The target is a nucleotidyltransferase from Microbacteriaceae.

Target sequence: MTTLIEPDIVALWLVDEVPVRLVWRGERWRASDVPTRIGSRPEDLWHPALTHPVEPWTGWRLQATSARGETLMFEVRQAGDGAWHLLRAFD

Starting binder sequence: SELKRRFLLITEAIERIETRAEADALMDEALDMADEIRDEYERNGFSSRIAAMVMNYLVAKLALRGQIALAVKEN

Here is the predicted structure of the unmutated complex.
Amino acid sequence: MTTLIEPDIVALWLVDEVPVRLVWRGERWRASDVPTRIGSRPEDLWHPALTHPVEPWTGWRLQATSARGETLMFEVRQAGDGAWHLLRAFD
Amino acid sequence: SELKRRFLLITEAIERIETRAEADALMDEALDMADEIRDEYERNGFSSRIAAMVMNYLVAKLALRGQIALAVKEN
């Protein structure tokens, strides 16, 4: 097995189950919009048109601003071990 | 070391969180400690990516404990 590049890990701090802060690539970011949940819903796992079960997952989309003033959109997903992984970061 | 002592003090303080303001202040302190740990790893020859991963892991553990403590207190 050749070396695989791990997805970026994001440390996510939630208040009342809503993300307010994150750490990514060793930098601090603060949520600067109202985060939205993304991911599978329980009813999506039971749809009869699916040819195989959909893996359940939970995630968030949020805008966050770093201490240096850079603002990005983050989409993050919670992995099976409870850690948050970055799906994408964009302007 | 001093960084280990700070980590233990922060983990103990997490158990006593009663308000969101306390959680925010403790998060700032935890982030300051994590910055120092990242810098120590870089000084010891680890890549910036590895140092950032260690920082992210430690902060994520502390964040989870803080969320649990607040949920117990603020039902």
């Amino acid at each position: 097995m050749t070396t695989l590049i791990e997805p970026d890990i994001v440390a996510l701090w939630l208040v009342d189950e809503v993300p307010v802060r994150l750490v990514w690539r060793g930098e601090r970011w603060r949520a600067s919009d109202v985060p939205t949940r993304i991911g599978s819903r329980p009813e999506d796992l039971w749809h009869p048109a699916l040819t195989h079960p959909v893996e359940p997952w939970t995630g968030w989309r949020l805008q966050a601003t770093s201490a240096r003033g850079e603002t990005l959109m983050f989409e993050v997903r919670q992995a099976g071990d409870g850690a948050w992984h970055l799906l994408r970061a964009f302007d | 070391s001093e960084l280990k002592r700070r980590f233990l003090l922060i983990t103990e303080a997490i158990e006593r969180i009663e308000t969101r303001a306390e959680a925010d202040a403790l998060m700032d302190e935890a982030l300051d400690m994590a910055d120092e740990i990242r810098d120590e790893y870089e000084r010891n020859g680890f890549s910036s990516r590895i140092a950032a991963m260690v920082m992210n892991y430690l902060v994520a553990k502390l964040a989870l404990r803080g969320q649990i403590a607040l949920a117990v207190k603020e039902n």

All structures and effects on binding described here are predicted rather than measured, and may be mistaken.

Trial 1 makes the change D32->S in helix 2 of the binder. The starting design cannot be placed reliably on the target, so D32 has no assignable contacts. Were the binder to take on this change, the predicted result would be a loss of binding. The variant also lacks a reliable placement, leaving the loss unexplained. The starting design remains the parent sequence, on which the next change is made.

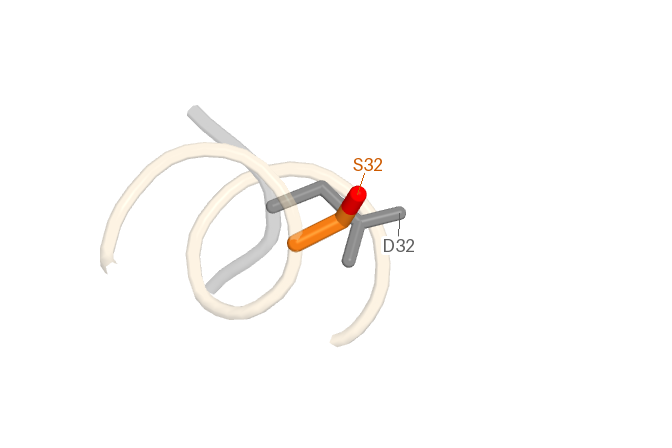
D32->S with the earlier binder overlaid on the variant's pose and no target residue near enough to draw; in close-ups, old side chains are gray, new ones orange and target residues blue. These views use one predicted model apiece and draw its polar contacts as dashes; some don't hold up in repeat predictions, and the text doesn't count them.

Trial 2 tests N56->D in binder helix 3, where the contacts are likewise unknown. The variant's affinity is estimated to be close to that of the parent sequence. Exchanging the amide for a carboxylate leaves the binding mode unresolved, and N56 stays.

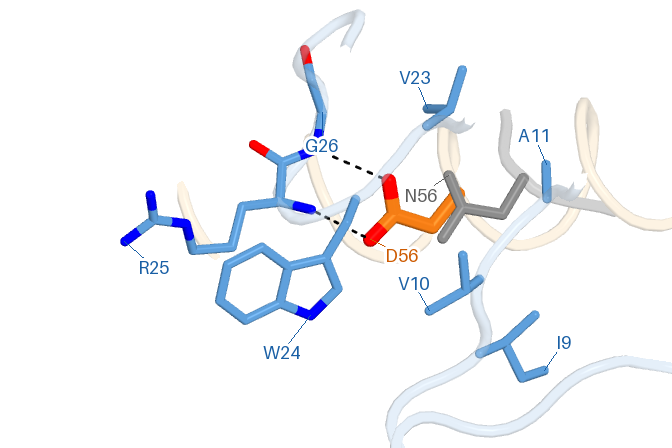
N56->D with target residues I9 to A11 and V23 to G26.

Trial 3 introduces A23->V at a helix 2 position with no established partner. For the binder carrying it, the modelled association is disfavored relative to the parent sequence. The bulkier, branched side chain yields no dependable interface from which to read a cause.

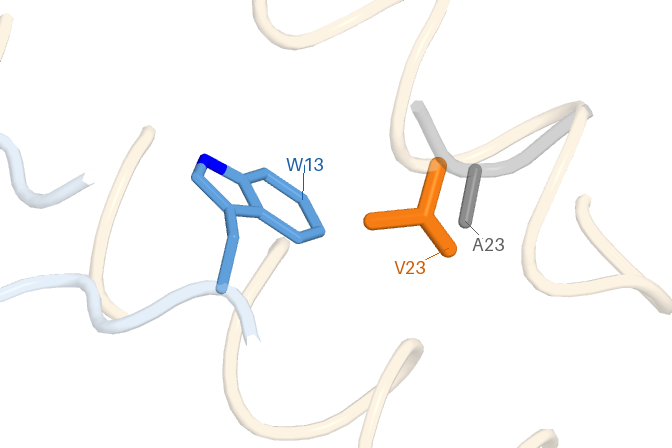
A23->V beside target W13, with the earlier binder overlaid on the variant's pose.

Trial 4 combines L31->Q and D32->E, neighbors in helix 2 whose contacts are undefined. The prediction counts the pair as a setback for binding. One change makes a hydrophobic side chain polar and the other lengthens an acid, but with the docking still uncertain, neither can be singled out.

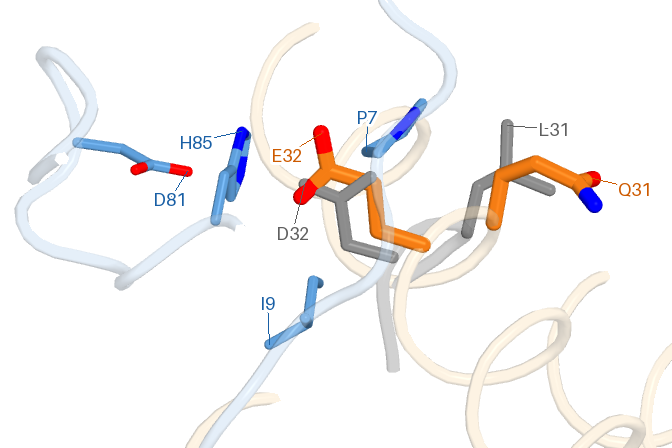
L31->Q and D32->E with target P7, I9, D81 and H85, the earlier binder overlaid on the variant's pose.

Trial 5 pairs A60->S with I68->R in helix 3, again at positions without known contacts. Were the binder to adopt both, the computed result would be an improvement in binding. A well-defined complex now emerges, in which binder S60 grazes target I9 and A11 while binder R68 holds no consistent contact. These sparse contacts do not explain the gain or show which change is responsible. Both enter the parent sequence.

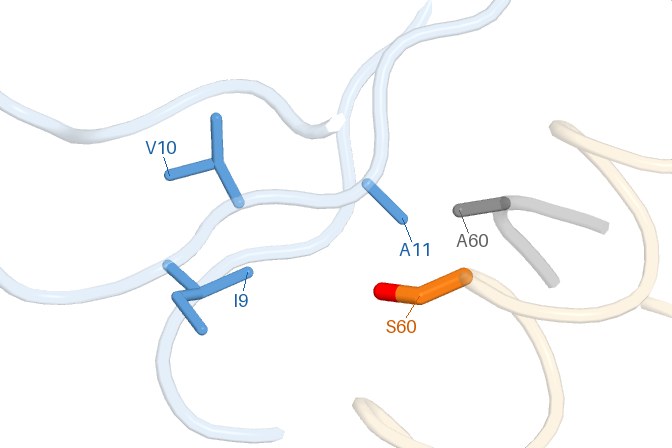
A60->S with target I9, V10 and A11.

Trial 6 makes M55->F and Q67->N in helix 3. Binder M55 rests against target V23 and G26, while binder Q67 lies on target W13 and hydrogen-bonds to the backbone of target L14. The variant's affinity is estimated to be lower than that of the parent sequence, and its placement becomes unreliable. A rigid ring may fit poorly where flexible methionine sat, or the shorter amide may fall short of the backbone.

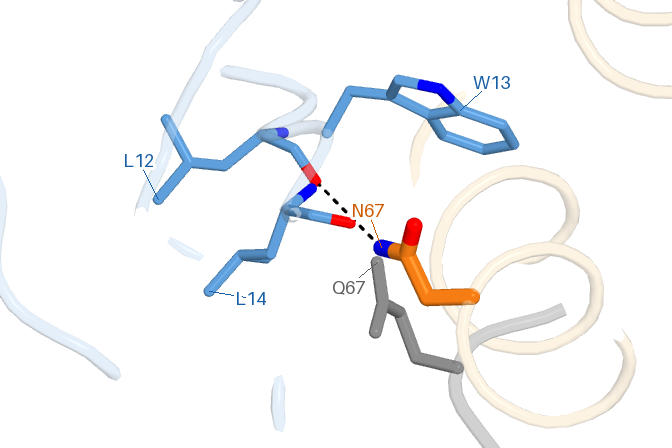
Q67->N with target L12, W13 and L14.

Trial 7 tests F7->Y in binder helix 1, where F7 makes no persistent contact with the target. With this change, the predicted association is disfavored relative to the parent sequence. The defined binding mode disappears, which the contacts do not account for. The added hydroxyl might disturb the binder's own packing.

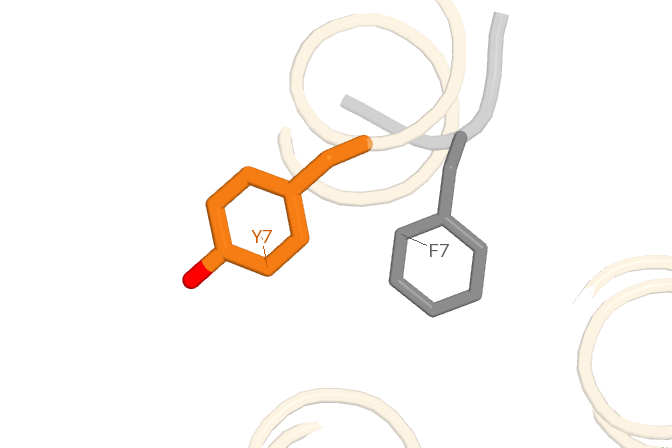
F7->Y with the variant overlaid on the earlier design's pose and no target residue near enough to draw.

Trial 8 introduces Q67->M alone, replacing the glutamine that touches target W13 and bonds to the target L14 backbone. The change is predicted to cost binding, and the variant has no dependable docking. Methionine has a similar reach but no amide, which suggests that this exposed strand backbone needs a hydrogen-bonding partner.

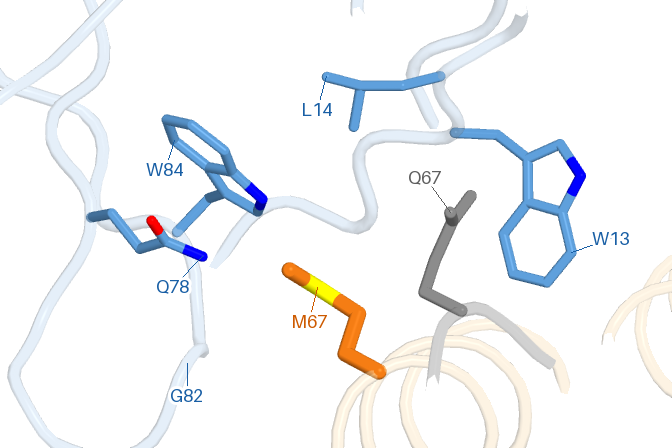
Q67->M with target W13, L14, Q78, G82 and W84.

Trial 9 combines S60->N and L64->Q in helix 3. Binder S60 lightly contacts target I9 and A11, and binder L64 sits against target G82. Were the binder to take on both, a loss of binding would be expected. The complex is no longer well defined. Asparagine may be too large for the first site, or glutamine too polar for the second.

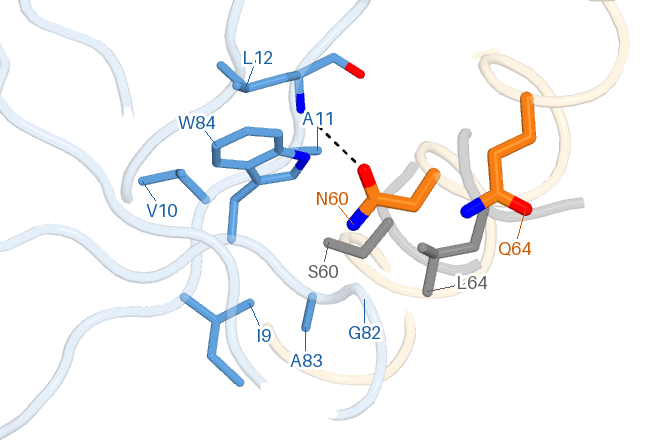
S60->N and L64->Q with target I9 to L12 and G82 to W84.

Trial 10 tests D32->E by itself, now that binder D32 forms a salt bridge with target R28. The variant's affinity is estimated to fall below that of the parent sequence, and no reliable placement remains. Because the charge is preserved, the extra methylene probably misplaces the carboxylate. The earlier serine and glutamate variants also fit a preference for aspartate, although their contacts are unknown.

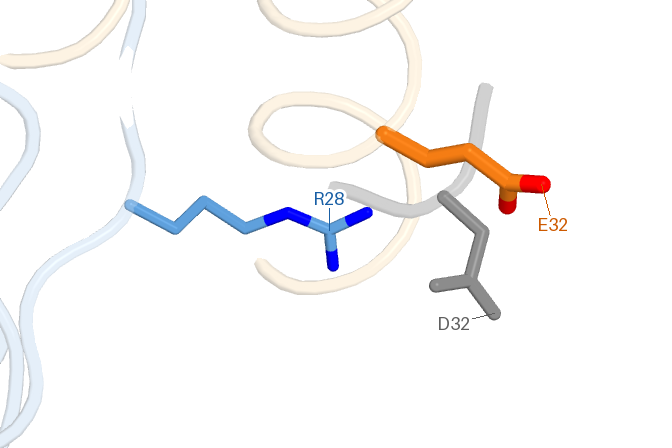
D32->E beside target R28.

Trial 11 makes A52->Q and R68->Q in helix 3. Binder A52 lies against target R25, whereas binder R68 has no regular partner. For the binder carrying both, the computed association is less favorable than for the parent sequence. The docking becomes uncertain. Added bulk at position 52 or the lost charge at position 68 could be responsible.

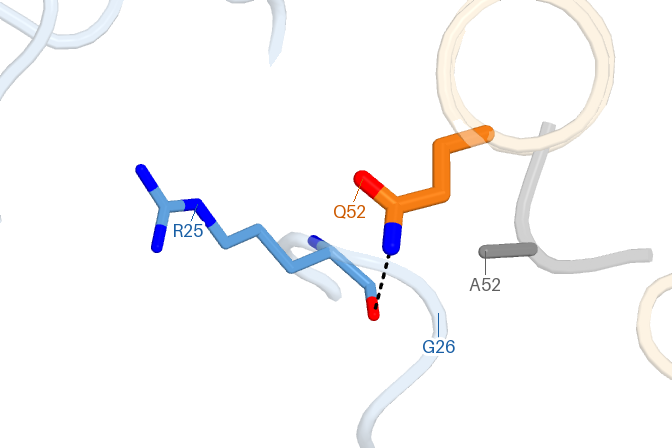
A52->Q with target R25 and G26.

Trial 12 introduces G66->I in helix 3, where the glycine only brushes target W13. The prediction makes this change a gain for binding. Binder I66 now packs against the tryptophan. Elsewhere, binder S60 settles onto target A11, and binder Q67 adds a hydrogen bond to the target L12 backbone. Covering the indole ring with a hydrophobic side chain probably seats the helix more firmly, and replacing glycine may also stiffen it. I66 joins the parent sequence.

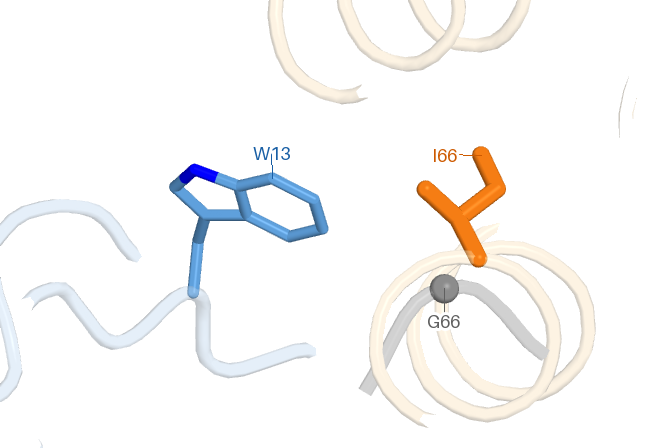
G66->I beside target W13.

Trial 13 pairs R20->M in helix 2 with A52->E in helix 3. Binder R20 skims target W13, L14 and V15, and binder A52 contacts target R25. Were the binder to adopt the pair, the predicted result would be weaker binding. M20 packs against target W13 and V15, E52 still lies on target R25, and binder D24 gains a salt bridge with target R21. However, binder Q67 loses its bond to the target L14 backbone. That loss may outweigh the additions, though it cannot be traced to either change.

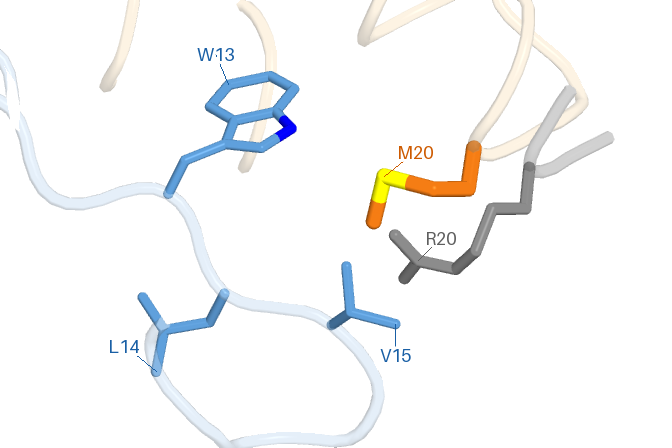
R20->M with target W13, L14 and V15.

Trial 14 tests A23->G, removing the binder methyl group that rests on target W13. The variant's affinity is estimated to be about the same as that of the parent sequence. G23 retains only a glancing contact with the ring, so the methyl appears to contribute little. Together with the earlier valine result, this suggests that smallness matters more here than packing. A23 is retained.

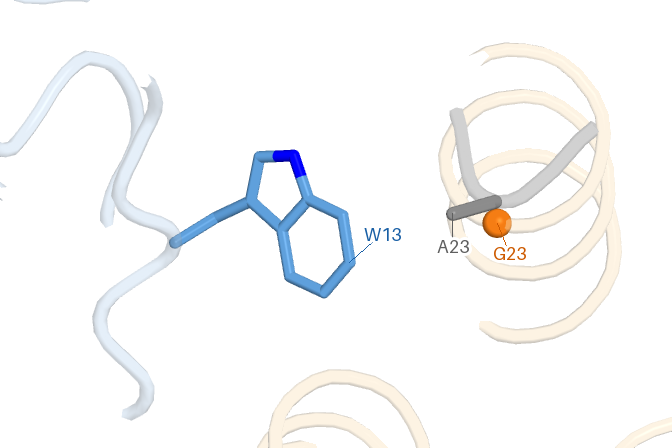
A23->G beside target W13.

Trial 15 makes V59->Q in helix 3, where the valine packs against target A11 and V23. With this change, the modelled association is strongly disfavored relative to the parent sequence. The variant cannot be docked with confidence. A longer, polar side chain is probably hard to accommodate against these two nonpolar strand residues.

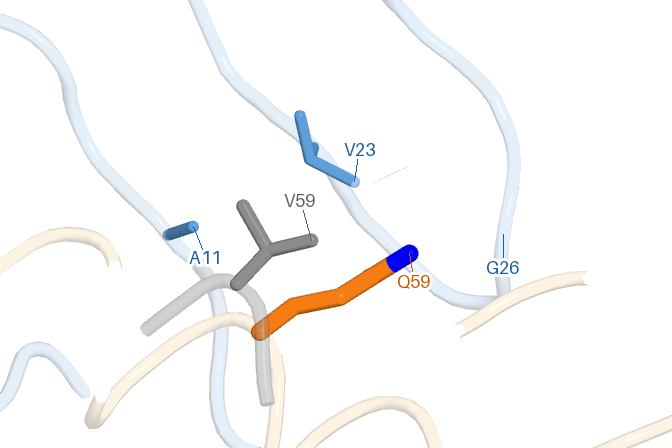
V59->Q with target A11, V23 and G26.

Trial 16 introduces N56->H. Binder N56 lies against target W24 and hydrogen-bonds to the backbone of target G26. The change is predicted to be detrimental to binding, and the placement is no longer dependable. The imidazole ring may be too bulky to reproduce the asparagine's geometry. Aspartate, which matches asparagine in size, was neutral earlier, but in a design with no defined interface.

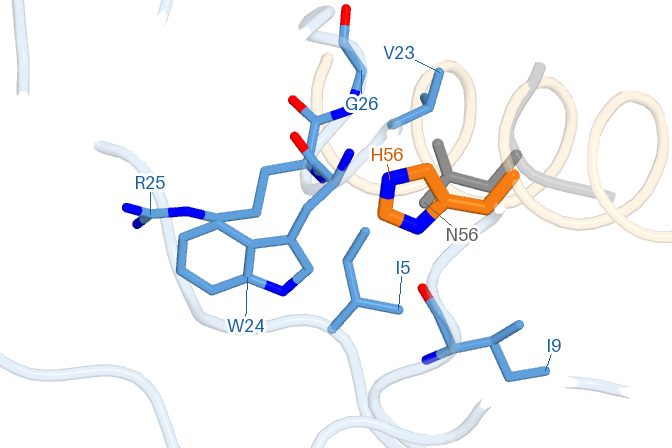
N56->H with target I5, I9 and V23 to G26.

Trial 17 combines A23->S and R38->H in helix 2. Binder A23 contacts target W13, and binder R38 hydrogen-bonds to the target G26 backbone. Were the binder to take on both, the computed result would be a loss of binding. No well-defined complex persists. Histidine may lack the reach of arginine, or a hydroxyl may be unwelcome beside the indole, and the trial does not separate these effects.

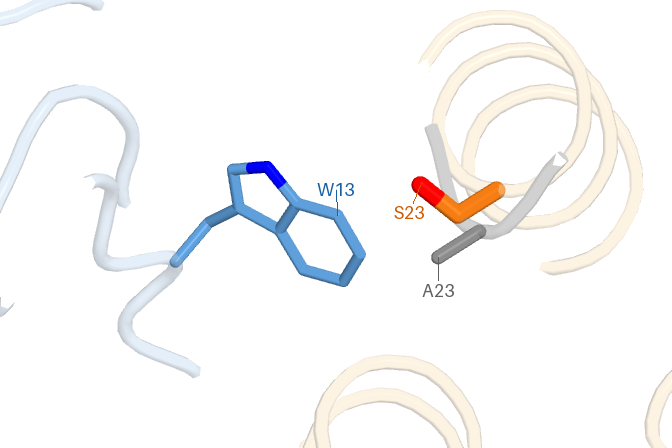
A23->S beside target W13.

Trial 18 tests V59->A, again replacing the binder valine that lies on target A11 and V23. The variant's affinity is estimated to be much higher than that of the parent sequence. A59 keeps only the contact with target V23, but binder R38 now packs against target G26, and binder N56 gains a hydrogen bond to the target R25 backbone. The smaller side chain probably lets the helix approach the target more closely, which also fits the large penalty for glutamine. A59 enters the parent sequence.

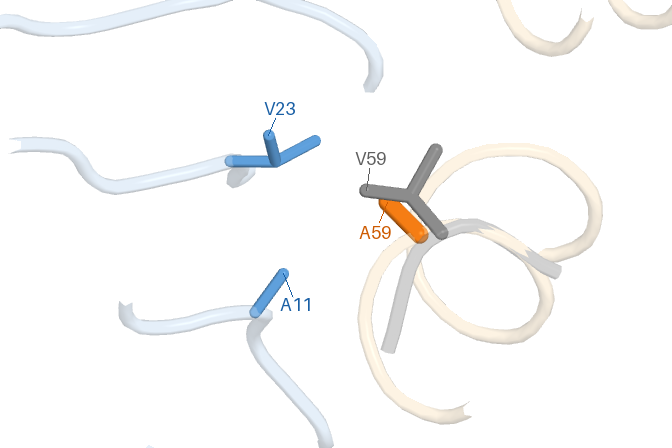
V59->A with target A11 and V23.

Trial 19 pairs L64->S with Q67->L. Binder L64 covers target G82 and A83, while binder Q67 touches target W13 and bonds to the backbone of target L12 and L14. For the binder carrying both, the predicted association is disfavored relative to the parent sequence. S64 has no lasting contact, and L67 packs on target W13 and L14 but cannot form the amide's bonds.

Elsewhere in this variant, binder R20 and A63 gain packing on target V15 and W13, respectively, and binder N56 bonds to the target I9 backbone. Binder S60 loses its packing on target I9, and binder R68 loses a backbone bond to target D81 that the parent sequence has by now acquired. The new contacts apparently do not make up for those lost, consistent with the earlier variants at positions 64 and 67.

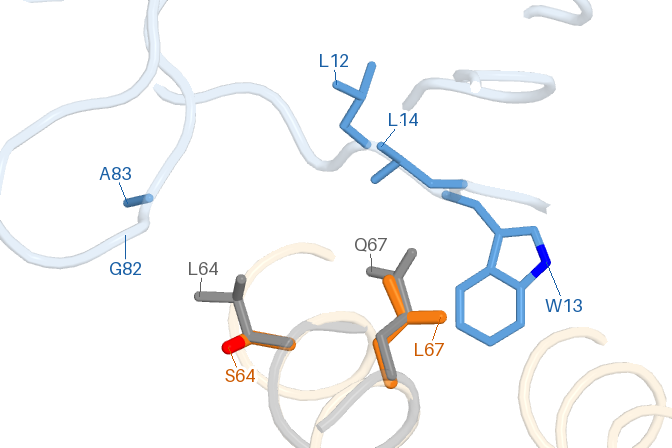
Q67->L and L64->S with target L12, W13, L14, G82 and A83.

The best design carries V59->A, A60->S, G66->I and I68->R, all in helix 3. It has a confidently modelled interface and is predicted to bind far better than the starting design.

Final binder sequence: SELKRRFLLITEAIERIETRAEADALMDEALDMADEIRDEYERNGFSSRIAAMVMNYLASKLALRIQRALAVKEN

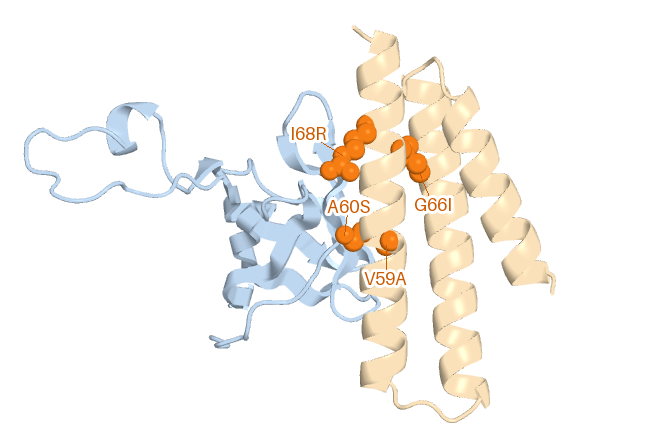
The whole final complex, with the target pale blue, the binder pale orange and side chains that differ from the start as orange spheres.

The predictions favor a binder that lays helices 2 and 3 closely against the target's strands and adjoining loops. Target W13 is a focal point, surrounded by binder A23, M27, I66 and Q67 and hydrogen-bonded by binder D24. Here the preference is for a hydrophobic side chain at binder position 66 and a small one at 23. Binder position 59, facing target V23, is best small and nonpolar. Binder S60 fits against target I9 and A11, while binder A52, M55 and L64 cover target R25, V23 and G26, and G82 and A83, respectively.

Exposed target backbone calls for polar side chains of suitable length. Binder Q67 bonds to target L12 and L14, binder N56 to target R25 and G26, binder R38 to target G26, binder S60 to target V10, and binder R68 to target D81. The target's arginines are met by aspartates, with binder D28 pairing with target R21, and binder D32 and D35 with target R28, which binder L31 also contacts. Several of these positions were never varied alone, so their roles rest mainly on the modelled structure.

The predictions argue against a long polar side chain at binder position 59, a ring at 56, glutamate at 32, tyrosine at 7, and any trade of the Q67 amide for hydrophobic packing.